# Redesigning an antibody against double-stranded RNA-specific adenosine deaminase

The target is human double-stranded RNA-specific adenosine deaminase.

Target sequence (residues written without a prefix): MGSSHHHHHHSSGLVPRGSHMEQRILKFLEELGEGKATTAHDLSGKLGTPKKEINRVLYSLAKKGKLQKEAGTPALWKIAVSTQ

Starting antibody Fv (heavy chain H: and light chain L:, each numbered sequentially): VH: EVQLVQSGAEVKKPGESLKISCKGSGYTFTEAQIGWVRQMPGKGLEWMGIIDLEDSEIRYSPSFQGQVTISADKSITTAYLQWSSLKASDTAMYYCARGPDYPEPEELHWGQGTLVTVSS VL: DIVMTQTPLSSPVTLGQPASISCRSSQSLVASNGESDLYWLQQRPGQPPRLLIYEASKRASGVPDRFSGSGAGTDFTLKISRVEAEDVGVYYCMQDHGDLITFGGGTKVEIK

Computed backbone of the complex, before any changes:
Amino acid sequence: MGSSHHHHHHSSGLVPRGSHMEQRILKFLEELGEGKATTAHDLSGKLGTPKKEINRVLYSLAKKGKLQKEAGTPALWKIAVSTQ
Amino acid sequence: EVQLVQSGAEVKKPGESLKISCKGSGYTFTEAQIGWVRQMPGKGLEWMGIIDLEDSEIRYSPSFQGQVTISADKSITTAYLQWSSLKASDTAMYYCARGPDYPEPEELHWGQGTLVTVSS
Amino acid sequence: DIVMTQTPLSSPVTLGQPASISCRSSQSLVASNGESDLYWLQQRPGQPPRLLIYEASKRASGVPDRFSGSGAGTDFTLKISRVEAEDVGVYYCMQDHGDLITFGGGTKVEIK
């Protein structure tokens, strides 16, 4: 059942640094559980997004210190651990 | 230094099978994508497909789906392009290429080419 | 499929003069990082293709600065500021934005 709805109004609450895909990937990895990692291939399938775009975001997040890459074939990705 | 060395030129008859190779070095082979590109005599470049060696995924251009087989042997860092039954219209230069791949889109490297001639 | 259209098909150029090659994509090539997924390749006679430009405007290693790329989204240009004899060949634009890689039809640069 369609309904007429709100037509506009931007809330200025959006953080300019995060992308939709960054948030989706971070959420997915957080929901895997502490210390768990997964592959770009798995993320691509689960998020319905080409692996190339997944990798573009994964490497950006790692450069920002939010994810870490575990070397291997395939590489594994997880939420970065904080260190002092 | 990245190098892709392809197998030598082939002269074949219609109906024969063929498997050509592309041996890679100077990069981590199992983290790469290896693509195949056809160039018919006097014509432009046509992407045929790739094998992603990290997850073993193979993708084909619709024009080449079912016409060729792409594969690899990771133990010898080699990718392959294969025909079960060659046609005269398969006469072309065939290139393999490593990349482009994120995060290093500038890492696009080409083999020297393999000339395949198919004639009666 | 993303269609790549190049013009001109042939560009005869006097040695030392500029050349300009155009490429248009049927849809935007802008990726999530704001860059365009557009490459320029050079193919000299009898040789394999060689990467000149990636991300529309960035020169690959070892490419002379007389080569420059510009444009974003759907319209792209390759310029050679002063054509040299070794610049003879066919130039292709290429995109890897979609699931399929596609090439422009090529532009032949030759000395007249």

Every structure here is computed, so each effect on binding is a prediction rather than a measurement.

## H:D55L

The starting antibody is the baseline until a design improves on it. Its H:Asp55, in CDR-H2, forms a salt bridge with the target's Lys51 and rests against His41, sharing a hydrogen bond with it. The H:D55L variant shows much poorer predicted binding.

No reliable pose emerges, so the new contacts are unknown. Leucine has neither a charge nor a hydrogen-bonding side chain, which probably makes it a poor match for this polar patch.

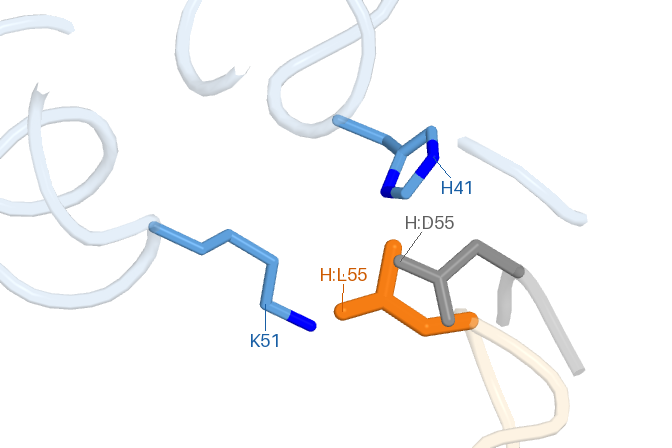
H:D55L near His41 and Lys51, with the old side chain in gray, the new one in orange and target residues in blue. Dashes in these pictures mark polar contacts in a single prediction; only those that persist from model to model count as bonds in the text.

## H:P103V

H:Pro103, in CDR-H3, lies against the target's Tyr59. What H:P103V produces is weaker predicted binding.

Valine still meets Tyr59, but the antibody moves. H:Glu31 and H:Glu57 gain salt bridges to Lys69 and Lys51 respectively, while H:Glu54 loses its hold on Lys51 and Pro74. Proline restricts the backbone, so its value may lie in shaping the loop.

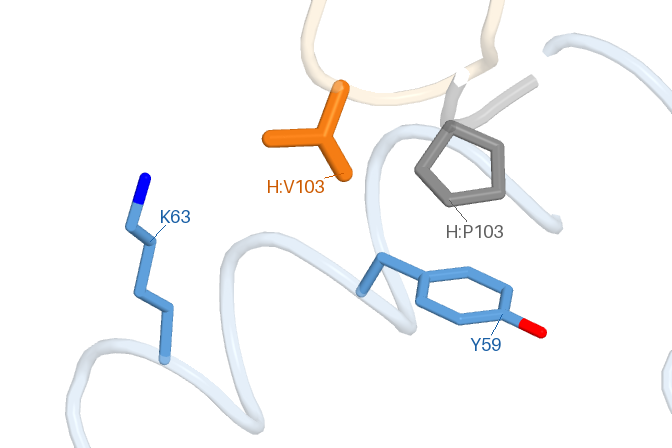
H:P103V with target residues Tyr59 and Lys63.

## L:D37W

In CDR-L1, L:Asp37 makes salt bridges with Lys52 and Arg56. Next to the baseline, the L:D37W variant is predicted to bind the target worse.

Tryptophan presses against Lys52, Glu53 and Arg56 in a shifted pose, with other contacts gained and lost around the interface. The added surface apparently cannot make up for removing a negative charge between positive side chains.

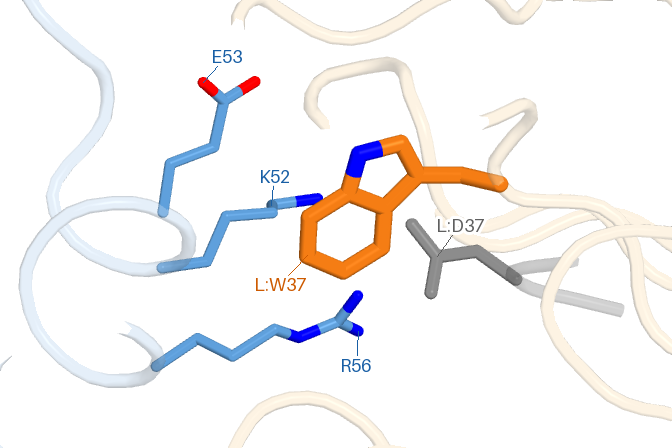
L:D37W with target residues Lys52, Glu53 and Arg56.

## H:Y102W

H:Tyr102, in CDR-H3, sits against Asn55 and Arg56 on a target helix. With H:Y102W on the binder, predicted binding goes up, and this design becomes the baseline.

Tryptophan keeps those contacts and also reaches Lys52 and Tyr59. Its larger ring system likely helps by covering successive turns of the helix. Elsewhere, L:Tyr39 gains a hydrogen bond to Lys52, while those from H:Thr30 to Thr73 and from the L:Asp96 backbone to Lys52 disappear.

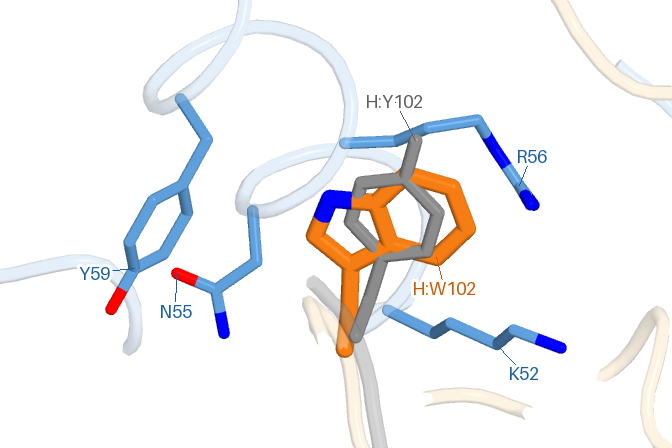
H:Y102W with target residues Lys52, Asn55, Arg56 and Tyr59.

## L:D37Q

This replacement puts a neutral amide in place of L:Asp37, the charged partner of Lys52 and Arg56. The computed effect of L:D37Q is unfavorable for binding.

Glutamine touches Arg56 and hydrogen-bonds to it, but the salt bridges are gone. The antibody also shifts, separating H:Asp55 from His41 and H:Trp102 from Lys52. A hydrogen bond seems an incomplete substitute for aspartate's charge pairing.

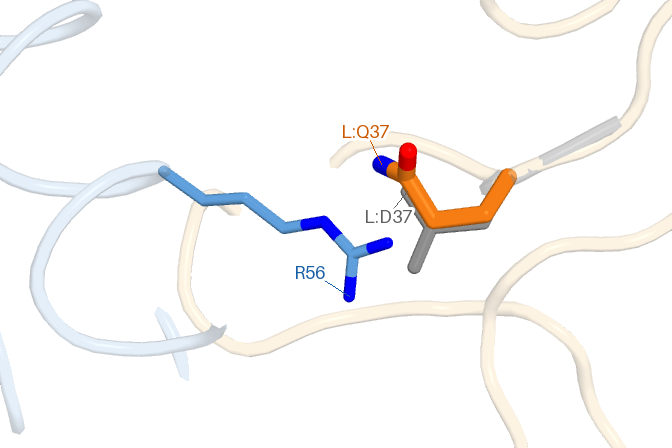
L:D37Q near target Arg56, with the old binder laid onto the new pose.

## H:P103E

Here glutamate replaces H:Pro103, the neighbor of Tyr59. Applied to this binder, H:P103E is predicted to be highly detrimental to binding.

The Tyr59 contact survives, but the pose changes. H:Glu57 picks up a salt bridge to Lys51 as H:Glu54 loses its own, H:Asp55 leaves His41, and L:Asp37 ends up near the similarly charged Glu53. As with valine, touching Tyr59 appears insufficient without proline's constraint on the loop.

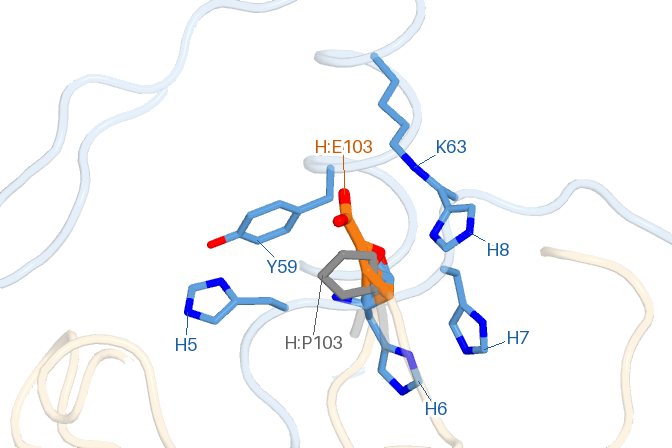
H:P103E near target Tyr59 and Lys63, with the old binder laid onto the new pose.

## H:L53F

H:Leu53, in CDR-H2, only grazes Thr73 in a target loop. The H:L53F variant shows essentially unchanged predicted binding, and the baseline keeps leucine.

Phenylalanine makes similarly faint contact, although H:Thr30 now settles against Thr73. This position probably lies too far toward the edge of the interface for a larger ring to matter.

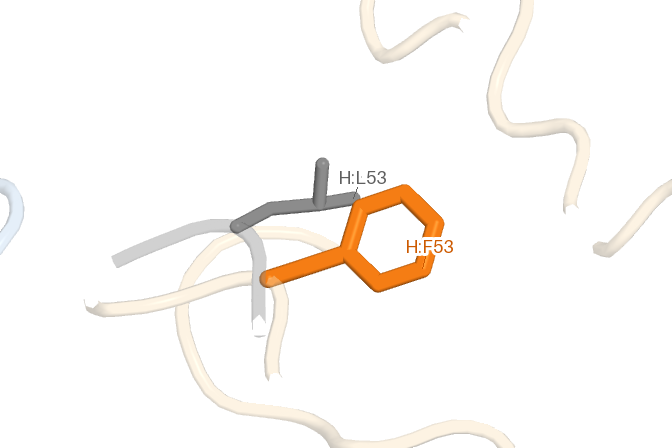
H:L53F, with no target residue close enough to be drawn.

## L:S32G

L:Ser32, in CDR-L1, hydrogen-bonds to Glu53 through both its backbone and its side chain. What L:S32G produces in the model is far weaker binding.

Glycine retains only the backbone bond. The antibody repositions, and H:Asp55 parts from His41 and H:Trp102 from Lys52. Either the missing hydroxyl or glycine's extra flexibility could be responsible, and this design alone cannot separate them.

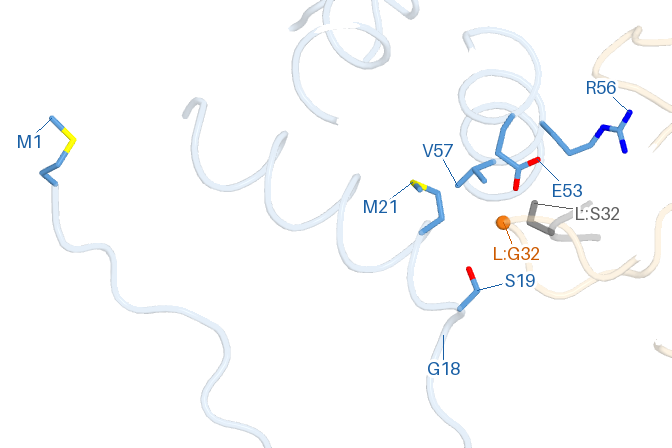
L:S32G with nearby target residues including Glu53, Arg56 and Val57.

## L:D96E

In CDR-L3, L:Asp96 lies alongside Lys52 and forms a salt bridge with it. Next to the baseline, the L:D96E variant is expected to bind the target far worse.

Locally, glutamate looks attractive: it keeps those interactions and adds a backbone hydrogen bond to Lys52 and a salt bridge to Arg56. However, H:Trp102 loses Tyr59, and L:Tyr39 loses its bond to Lys52. The longer side chain may disturb its neighbors, though the contacts do not readily explain so large a drop.

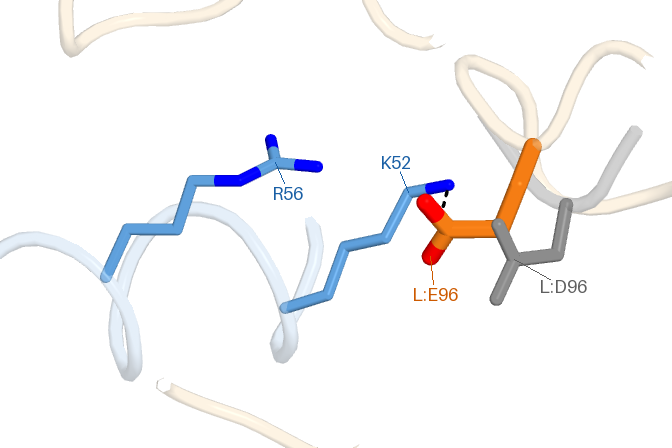
L:D96E with target residues Lys52 and Arg56.

## H:E54Y

H:Glu54, in CDR-H2, pairs with the charge of Lys51, leans on Pro74 and hydrogen-bonds to the backbone of Ala75. With H:E54Y on the binder, predicted binding is sharply down from the baseline.

The modeled placement is too uncertain to read contacts from. A bulky, neutral ring presumably cannot reproduce the way glutamate links the lysine and the neighboring target loop.

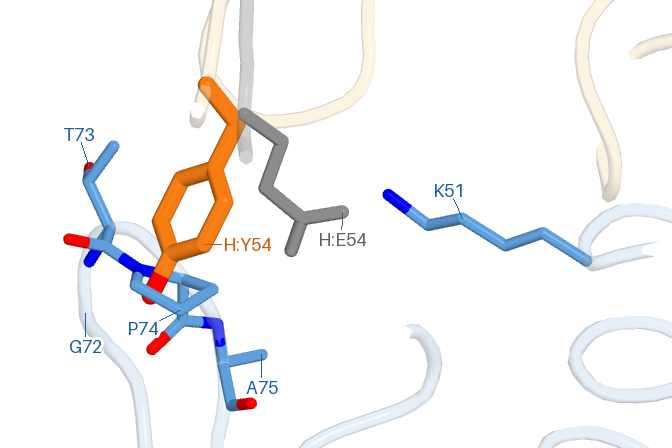
H:E54Y laid onto the earlier design's pose, with target Lys51 and the loop from Gly72 to Ala75.

## H:W102Q

H:Trp102 stretches across Lys52, Asn55, Arg56 and Tyr59. The computed effect of H:W102Q is strongly unfavorable for binding.

Glutamine finds no lasting contact with the target. In the altered pose, H:Asp101 gains a salt bridge to Lys52, but L:Tyr39 loses its bond to that lysine and H:Asp55 leaves His41. The likely problem is that a flexible, neutral side chain gives the helix little to rest against.

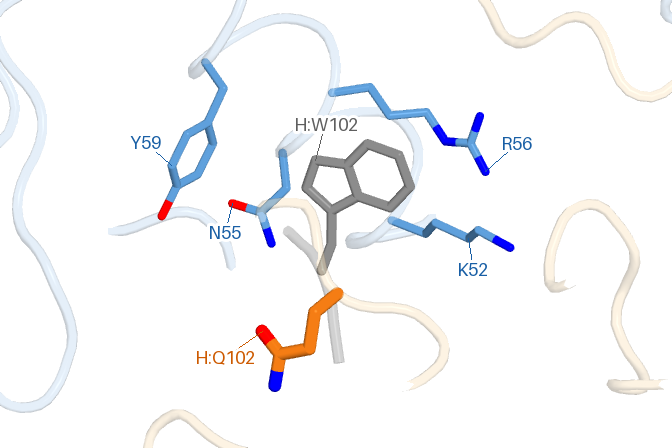
H:W102Q with target residues Lys52, Asn55, Arg56 and Tyr59.

## H:D55E

H:Asp55 contacts His41 and Lys51, and glutamate offers the same charge on a slightly longer side chain. Applied to this binder, H:D55E is predicted to be very detrimental to binding.

Glutamate lies against Lys51 and keeps the salt bridge, but no longer meets His41. H:Glu54 also loses its bridge to Lys51, and H:Trp102 its contact with Lys52. Together with the leucine result, this suggests that the site needs aspartate's short reach as well as its charge.

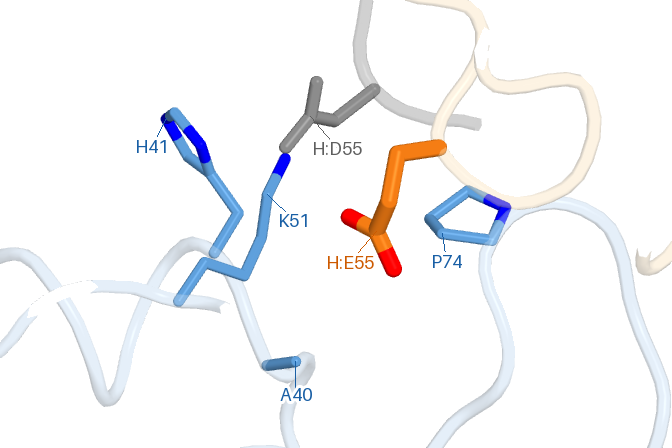
H:D55E with target residues Ala40, His41, Lys51 and Pro74.

## L:S32A

Alanine removes just the hydroxyl through which the L:Ser32 side chain bonds to Glu53. The L:S32A variant shows much poorer predicted binding.

The backbone hydrogen bond remains, and the negative charge of L:Asp37 now sits close to that of Glu53. Alanine lacks glycine's unusual flexibility, so the missing hydroxyl is the simplest explanation for both results.

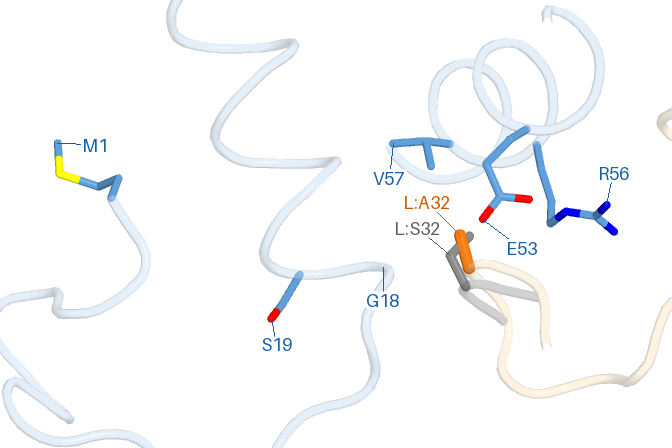
L:S32A with nearby target residues including Glu53, Arg56 and Val57.

## H:E57H

In the baseline, H:Glu57 of CDR-H2 touches the target's His41 without a hydrogen bond. What H:E57H produces is tighter predicted binding, so it joins H:Y102W in the new baseline.

Histidine keeps the contact and adds a hydrogen bond to His41. H:Asp55 gives up its own bond to His41 but stays against it. The new ring may offer a better combination of fit and bonding geometry, although an exchange of hydrogen bonds does not by itself explain the gain.

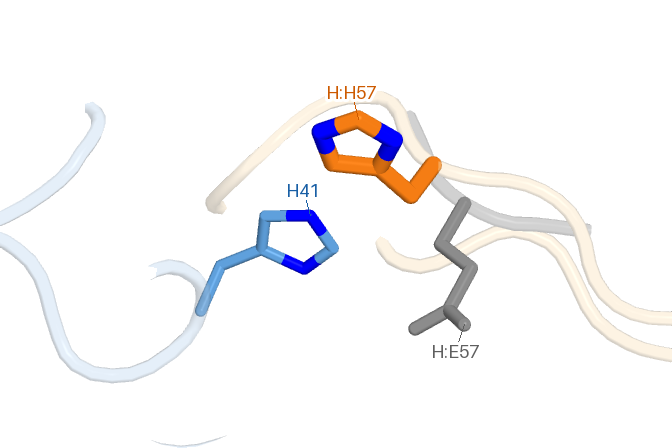
H:E57H with target residue His41.

## H:W102E

This design puts an acid where H:Trp102 covers Lys52, Asn55, Arg56 and Tyr59. Next to the baseline, the H:W102E variant is predicted to bind the target worse.

Glutamate stays against Lys52, Asn55 and Arg56 and makes a salt bridge with the arginine, but misses Tyr59. Its charge may keep it engaged where glutamine does not, yet seems unable to replace the broad aromatic surface.

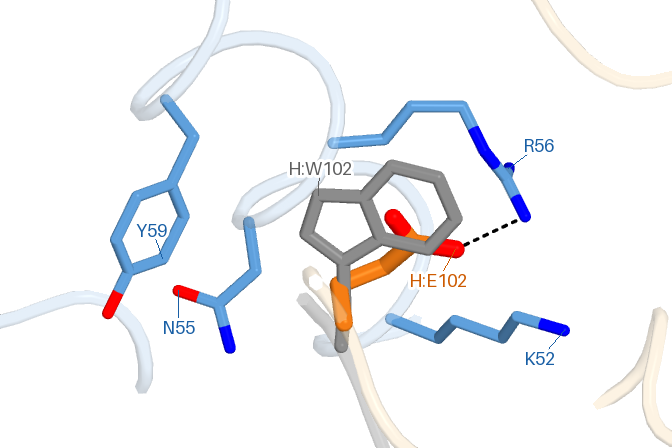
H:W102E with target residues Lys52, Asn55, Arg56 and Tyr59.

## L:D37E

L:Asp37 bridges Lys52 and Arg56, and this replacement lengthens it while preserving its charge. The computed effect of L:D37E is highly unfavorable for binding.

Glutamate keeps only the bridge to Arg56 and comes close to Glu53. H:Trp102 loses Lys52, although H:Asp55 regains its hydrogen bond to His41. Every replacement tried here sacrifices the Lys52 salt bridge, and glutamate probably adds repulsion to that cost.

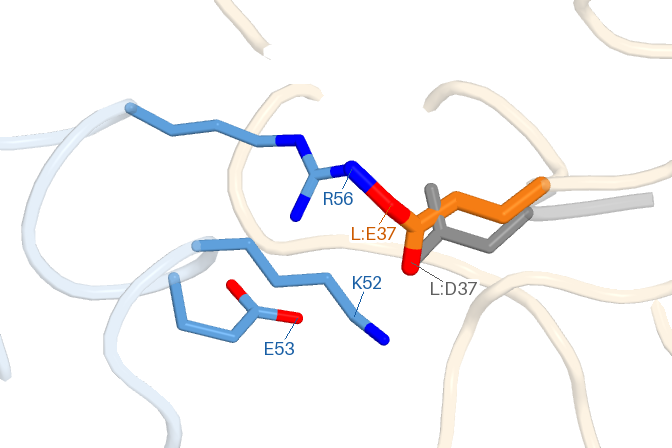
L:D37E with target residues Lys52, Glu53 and Arg56.

## H:W102Y

With H:His57 now present, the original tyrosine returns in place of H:Trp102, which spans the helix from Lys52 to Tyr59. Applied to this binder, H:W102Y is predicted to be detrimental to binding.

Tyrosine again reaches only Asn55 and Arg56. H:Asp55 recovers its hydrogen bond to His41, apparently without compensating. The result supports the idea that tryptophan's advantage comes from its wider coverage.

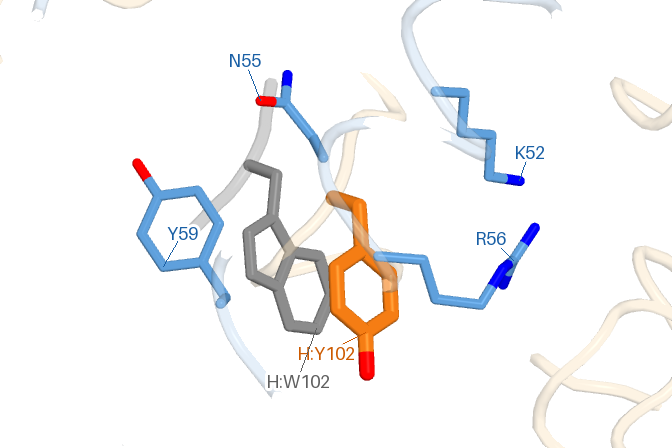
H:W102Y with target residues Lys52, Asn55, Arg56 and Tyr59.

## H:T30Q

H:Thr30, in CDR-H1, makes only glancing contact with Thr73 in the baseline. The H:T30Q variant shows about the same predicted binding, and threonine stays.

Glutamine has no consistent partner on the target. With the original hydrogen bond to Thr73 already gone, there is probably little to lose here.

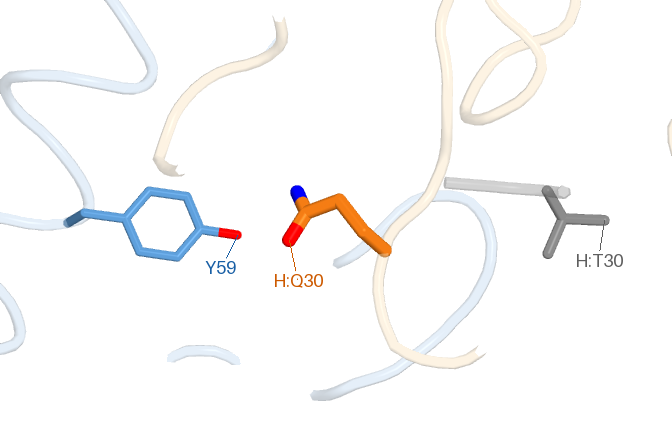
H:T30Q and target Tyr59, with the old binder laid onto the new pose.

## H:Y102W/H:E57H

The best design overall carries H:Y102W/H:E57H. It is predicted to bind far better than the starting antibody, with moderate confidence in the modeled interface.

Final sequence: VH: EVQLVQSGAEVKKPGESLKISCKGSGYTFTEAQIGWVRQMPGKGLEWMGIIDLEDSHIRYSPSFQGQVTISADKSITTAYLQWSSLKASDTAMYYCARGPDWPEPEELHWGQGTLVTVSS VL: DIVMTQTPLSSPVTLGQPASISCRSSQSLVASNGESDLYWLQQRPGQPPRLLIYEASKRASGVPDRFSGSGAGTDFTLKISRVEAEDVGVYYCMQDHGDLITFGGGTKVEIK

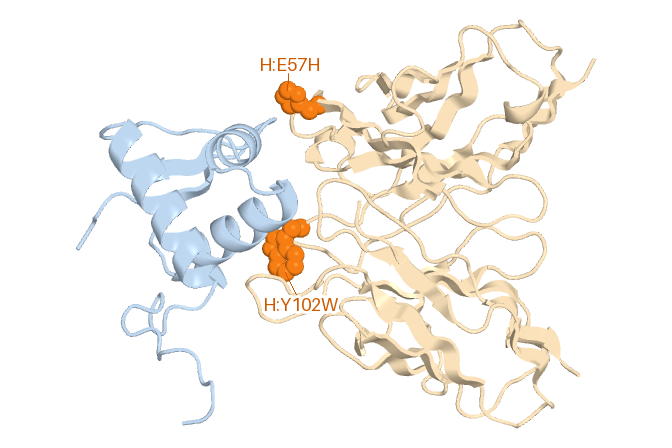
The whole final complex, with the target in pale blue, the binder in pale orange and the side chains of H:Trp102 and H:His57 as orange spheres.

## What this target wants from a binder

The predictions favor a broad aromatic side chain along the helix bearing Lys52, Asn55, Arg56 and Tyr59. H:Trp102 does this job better than tyrosine, glutamate or glutamine. Beside it, H:Pro103 is preferred, probably because it holds the loop in shape.

They also favor precisely placed acids around the target's positive charges: H:Asp52, H:Glu54 and H:Asp55 at Lys51, L:Asp37 between Lys52 and Arg56, and L:Asp96 at Lys52. Hydrogen-bonding side chains complete the pattern, with H:His57 facing His41 and the hydroxyl of L:Ser32 facing Glu53.

The models argue against removing that hydroxyl, or exchanging the tested acids H:Glu54, H:Asp55 and L:Asp37 for uncharged residues. Even lengthening aspartate to glutamate carries a large predicted cost at H:Asp55, L:Asp37 and L:Asp96, so reach appears to matter alongside charge. The peripheral H:Thr30 and H:Leu53 tolerate the replacements tried but offer no predicted gain.